How does a binder get a grip on a surface where greasy side chains sit right beside charged ones? It has to cover the first kind without stranding the second, because a polar group that loses its water needs a new partner. That is the problem posed by this patch of helices and strands on a bacterial YlxP-like protein.

Here is the target: MLLGILKVELFFPENGSLKEKRYYLRSIKDKIKANFNVSVAEIDHHDLWQRSQMAIVCVGAERSIVEETLAKVRNFFDRNYPEFIIGMSLDYLKV

And here is our starting nanobody: QVQLVETGGGLVQTGGSLRLSCKASGRTSSIPAMGWFRQAPGKERDFVAKILWFGRYTTYADSVKGRFTISRDNASNMVYLLMNNLKPEDTAVYYCAAQKNSFPGLLEPSDFDYWGQGTQVTVSS

Folding the sequences together gives this model.
């Protein structure tokens, strides 16, 4: 069994409040959950108006399926939010 | 493993231009960022520029902003450094580097996981 962990650091230069950030992040999370079999959560910068770190986690029996799923999520961010991406990391753990 | 190979170094006159290339190969799918460092004789290895493979985010050292441009070609696994308006102080060995954790502020040599062999750039007066 393989666990894949994608972390994405986002910066929103036009946000003026935590409420505005939370609304935007809810939209991103809902789209990810609707299109991919993954878990998603904000894992850092909860108190910052303009910054968020999101984790996207996929588990599966086959490495190729886990890798493909997270590659699709990464491409989703690149296609829909390219101007907001300021960092990434991608890790795999055999469990 | 990831292998990085730099090309494009050489001798150039002050005010001239040079483009460095870095070919990445091997297990590159988990590498979100690439960058360039340089080391002048008797000095430590200094950050030059970093680019993500996804998105549009780039980072430059202050000493090269406006003169150097980092770019990429995802299809060929290539990263480039276009160096314009070169000065004698740009003379150094230039290293391509790759980073597994590309979060902002990780710009020290110890924050990069894979390194090329280096290519010499010499800027003459």

Every structure and binding outcome here is computed, not measured. Residues are numbered sequentially along each chain, not by an antibody scheme. A script chooses the substitutions and applies them to the best design so far, the incumbent. They fall in the nanobody's binding loops, CDR1, CDR2 and CDR3.

## Mutant 1: S30T/P104I

It is through S30T/P104I that the binder is first modified, and its predicted affinity falls. In CDR1, S30 only grazes target L90, whereas threonine rests against target Y92. In CDR3, P104 sits on target I86, while isoleucine instead meets target E9 and makes a backbone hydrogen bond there. The new contacts bring no net benefit, though we cannot apportion the blame.

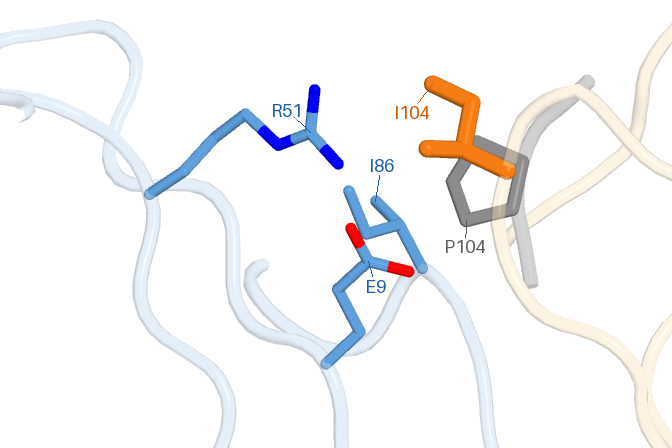
P104I near target E9, R51 and I86, with the old side chain gray, the new one orange and target residues blue. The close-ups each come from a single predicted structure, whose polar contacts are dashed; a bond that most other predictions lack is treated as absent in the text.

## Mutant 2: S30K/Y57P

Basically, S30K/Y57P pushes predicted binding sharply downward. In the incumbent, Y57 of CDR2 leans on target I86. Proline removes that aromatic ring and constrains the backbone, while lysine adds a charge to CDR1. Either could hurt, but the mutant has no reliable pose to inspect.

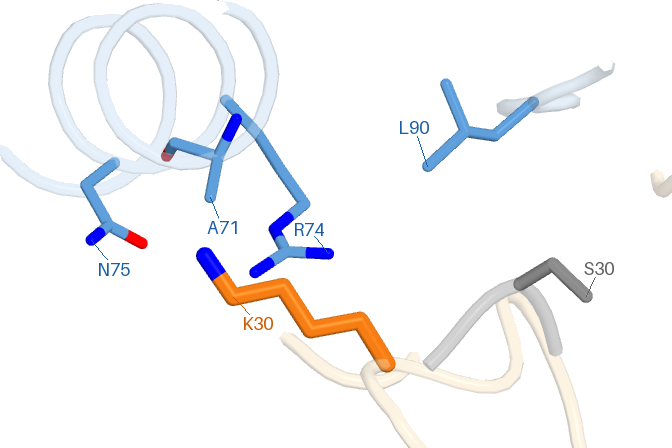
S30K, laid onto the earlier design's pose, with target A71, R74, N75 and L90.

## Mutant 3: G55K/Y57H

As a variant of the incumbent, G55K/Y57H is predicted to be a far weaker binder. G55 in CDR2 makes a backbone hydrogen bond to D78 on a target helix. Glycine may permit a turn that lysine resists, and histidine may cover target I86 less well than tyrosine. With the mutant's placement uncertain, both are inferences.

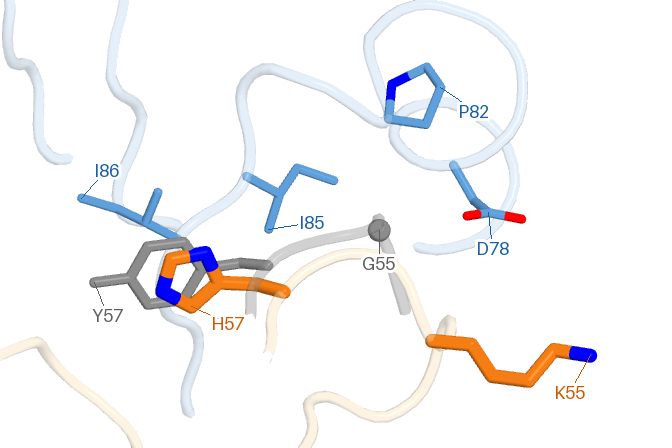
Y57H and G55K with target D78, P82, I85 and I86.

## Mutant 4: P104I

The verdict on P104I alone is greatly reduced binding in the prediction. The proline lies against target I86, and without it no dependable complex emerges. Its ring perhaps helps hold CDR3 in shape in this particular design. Notice that the loss is larger than when S30T comes along.

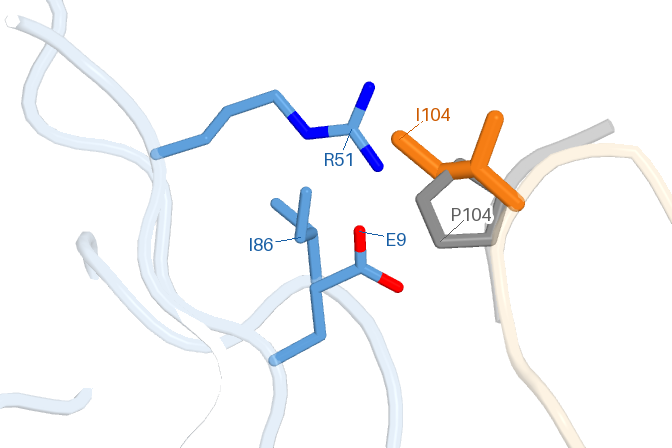
P104I with target E9, R51 and I86.

## Mutant 5: G55P/F103G

Swapped into the incumbent, G55P/F103G severely impairs modelled binding. F103 in CDR3 spreads across target K7, E9, G87 and M88, and glycine leaves no side chain to do that. Proline at 55, meanwhile, lacks the backbone NH that could donate to target D78. Both are plausible causes, and there is no trustworthy pose to separate them.

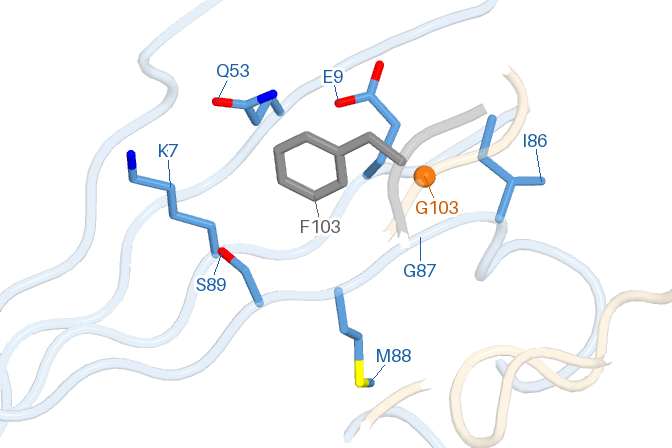
F103G, laid onto the earlier design's pose, with target residues including K7, E9, G87 and M88.

## Mutant 6: L52W

Against the target, L52W makes for a much worse predicted binder. L52 in CDR2 nestles against target I85 and I86, aliphatic against aliphatic. Tryptophan is hydrophobic too, so size or shape is the likely trouble, although we cannot tell where its rings end up.

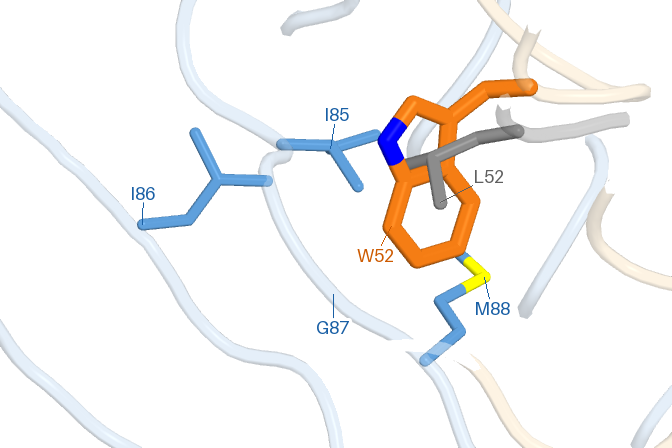
L52W with target I85, I86, G87 and M88.

## Mutant 7: Y57L/F103V

The binder is next modified through Y57L/F103V, and its computed affinity falls. Leucine at 57 keeps the contact with target I86. Valine at 103, however, only brushes target E9 and G87, where phenylalanine lies across the strands. That points toward position 103, without isolating it.

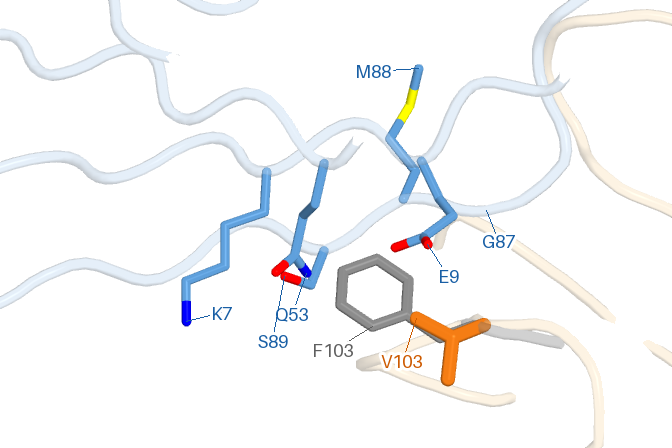
F103V with target residues including K7, E9, G87 and M88.

## Mutant 8: S102W

Basically, S102W sends expected binding steeply downward. S102 in CDR3 is hydrogen-bonded to target M88, backbone to backbone. Such a bond needs the chains close together, and a bulky indole may prevent that approach. The mutant's own pose is too uncertain to confirm it.

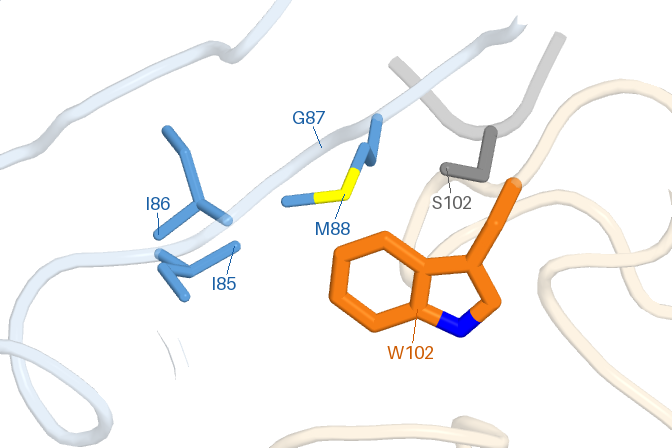
S102W with target I85, I86, G87 and M88.

## Mutant 9: F54L

As a variant of the incumbent, F54L is a weaker binder by prediction. Leucine in this CDR2 position touches target R74, D78 and M88 just as phenylalanine does, and binder L52 even gains a contact with target G87. So the contacts don't explain the loss. Possibly a broad, flat ring suits arginine and methionine better.

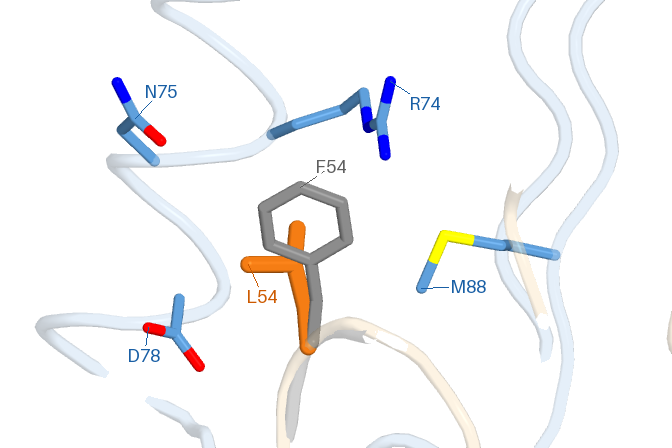
F54L with target R74, N75, D78 and M88.

## Mutant 10: R56T/P104I

The computed verdict on R56T/P104I is reduced binding. In CDR2, threonine preserves the main-chain hydrogen bond to target P82 but loses arginine's packing against that residue. Isoleucine at 104 stays on target I86. The pair does less harm than P104I alone, so we cannot call R56T damaging in itself.

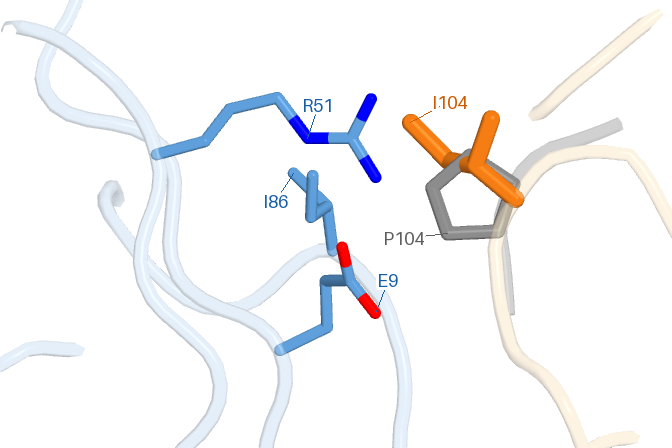
P104I beside target E9, R51 and I86.

## Mutant 11: F103W/P104G

Swapped into the incumbent, F103W/P104G badly impairs predicted binding. The ring facing the target's strands grows, and the rigid proline on target I86 becomes flexible glycine. Crowding or a loosened loop could be responsible, but no convincing bound arrangement is found.

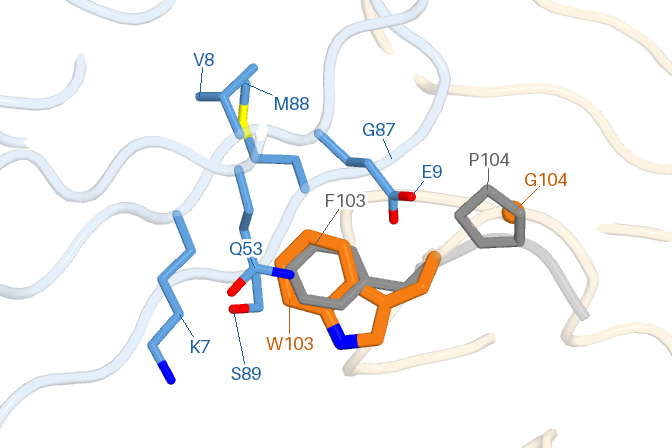
F103W and P104G with target residues including K7, E9, Q53 and M88.

## Mutant 12: P32N

Against the target, P32N makes for a better predicted binder. P32 in CDR1 touches target M88. Asparagine keeps that contact and adds a hydrogen bond to target R74, which proline's hydrocarbon ring cannot offer. Giving the arginine a polar partner probably accounts for the gain, and this mutant becomes the incumbent.

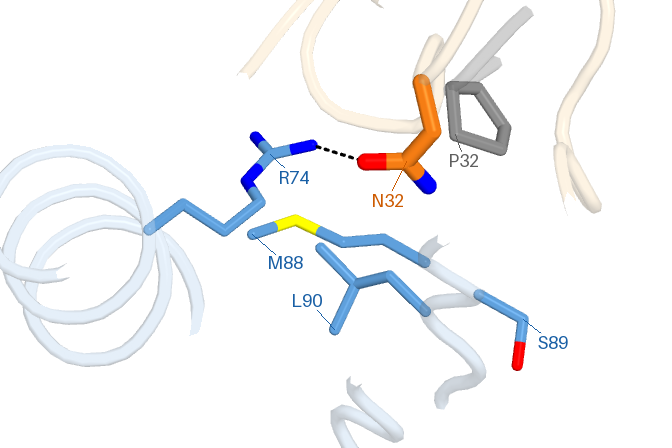
P32N with target R74, M88, S89 and L90.

## Mutant 13: S30T/W53L

It is through S30T/W53L that the new incumbent is modified, and its predicted affinity rises. Neither position 30 in CDR1 nor 53 in CDR2 holds a consistent contact with the target, before or after, so the contacts offer no explanation. An effect on loop shape is conceivable. Both substitutions are carried forward, together with P32N.

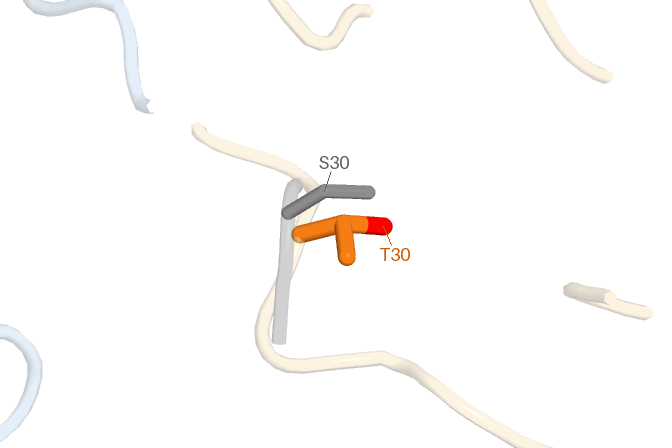
S30T, with no target residue near enough to be drawn.

## Mutant 14: Y57K

Basically, Y57K moves predicted binding nowhere. In this incumbent, Y57 hydrogen-bonds to the backbone of target E83 and lies on target I85 and I86. Lysine retains only the I86 contact, where its long hydrocarbon stem may be enough. The incumbent keeps its tyrosine.

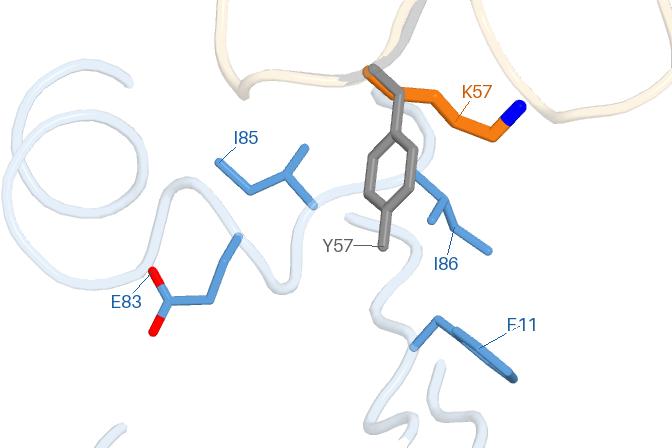
Y57K with target F11, E83, I85 and I86.

## Mutant 15: K100R/P104I

As a variant of the incumbent, K100R/P104I is predicted to bind about equally well. K100 in CDR3 skims target M88, S89 and L90, whereas arginine forms a salt bridge with target D91. Isoleucine at 104 stays against target I86 and adds a main-chain hydrogen bond to it.

Elsewhere, binder T30 reaches target Y92, and binder F103 trades target K7, Q53 and G87 for R51 and I86. Gains and losses may cancel, and the incumbent stays.

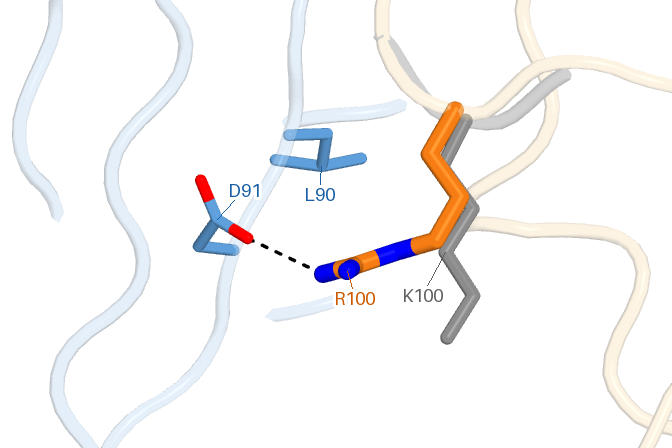
K100R with target L90 and D91.

## Mutant 16: Y57K/K100R

The verdict on Y57K/K100R is essentially unchanged binding, as modelled. Arginine again pairs with target D91, and lysine again keeps target I86 while giving up E83 and I85. Since Y57K alone is neutral, the salt bridge seems to add little, perhaps because both charges are already well served by water. Neither substitution is kept.

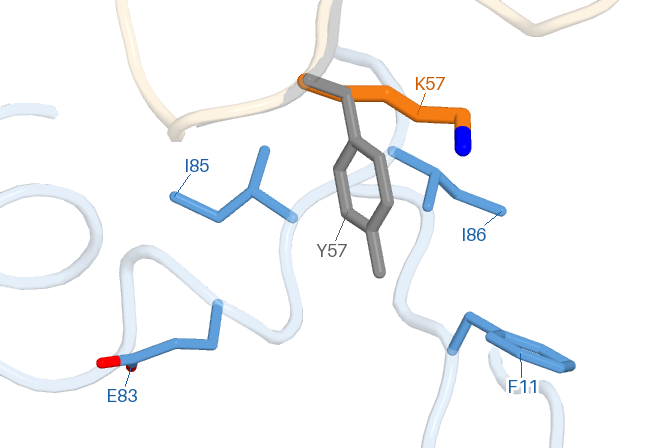
Y57K beside target F11, E83, I85 and I86.

## Mutant 17: P104I

Swapped into the present incumbent, P104I does not appreciably alter predicted binding. The main-chain bond to target I86 and the shifts at binder T30 and F103 all recur without K100R, so they follow from the isoleucine. It is not adopted, but it teaches us something: a substitution that is very costly in the starting design can be tolerated once other loops change.

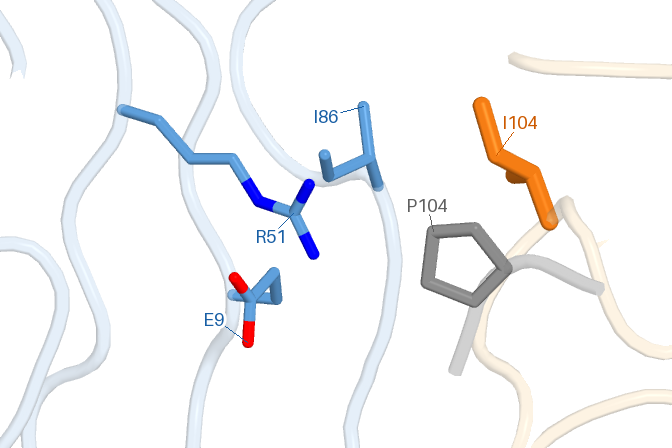
P104I near target E9, R51 and I86.

## What this target wants

The best design is P32N/S30T/W53L, predicted to bind far better than the start and with a confidently modelled interface.

Here is its sequence: QVQLVETGGGLVQTGGSLRLSCKASGRTSTINAMGWFRQAPGKERDFVAKILLFGRYTTYADSVKGRFTISRDNASNMVYLLMNNLKPEDTAVYYCAAQKNSFPGLLEPSDFDYWGQGTQVTVSS

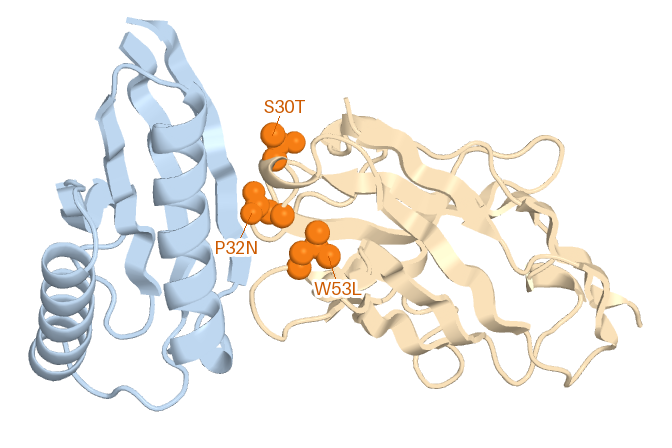
The whole final complex, with the target pale blue, the binder pale orange and side chains that differ from the start as orange spheres.

The predictions favor a binder that covers the target from I85 to M88 with well-sized hydrophobic groups. That means leucine rather than tryptophan at binder position 52, phenylalanine rather than leucine at 54, and probably phenylalanine at 103, although that position is only ever changed alongside another. Position 57 accepts tyrosine or lysine in the improved design, both reaching target I86.

Around that core, they favor hydrogen bonds: asparagine at binder position 32 for target R74, and backbone bonds from binder G55, R56 and S102 to target D78, P82 and M88, respectively. Small residues look safest at 55 and 102. Binder T30 and L53 are favored as a pair, for reasons the contacts leave open.

They argue against tryptophan at 52 or 102 and, less directly, against proline at 55 or 57. Proline remains the safer choice at 104, where isoleucine is neutral at best. And as the salt bridge to target D91 shows, an extra contact need not mean stronger predicted binding.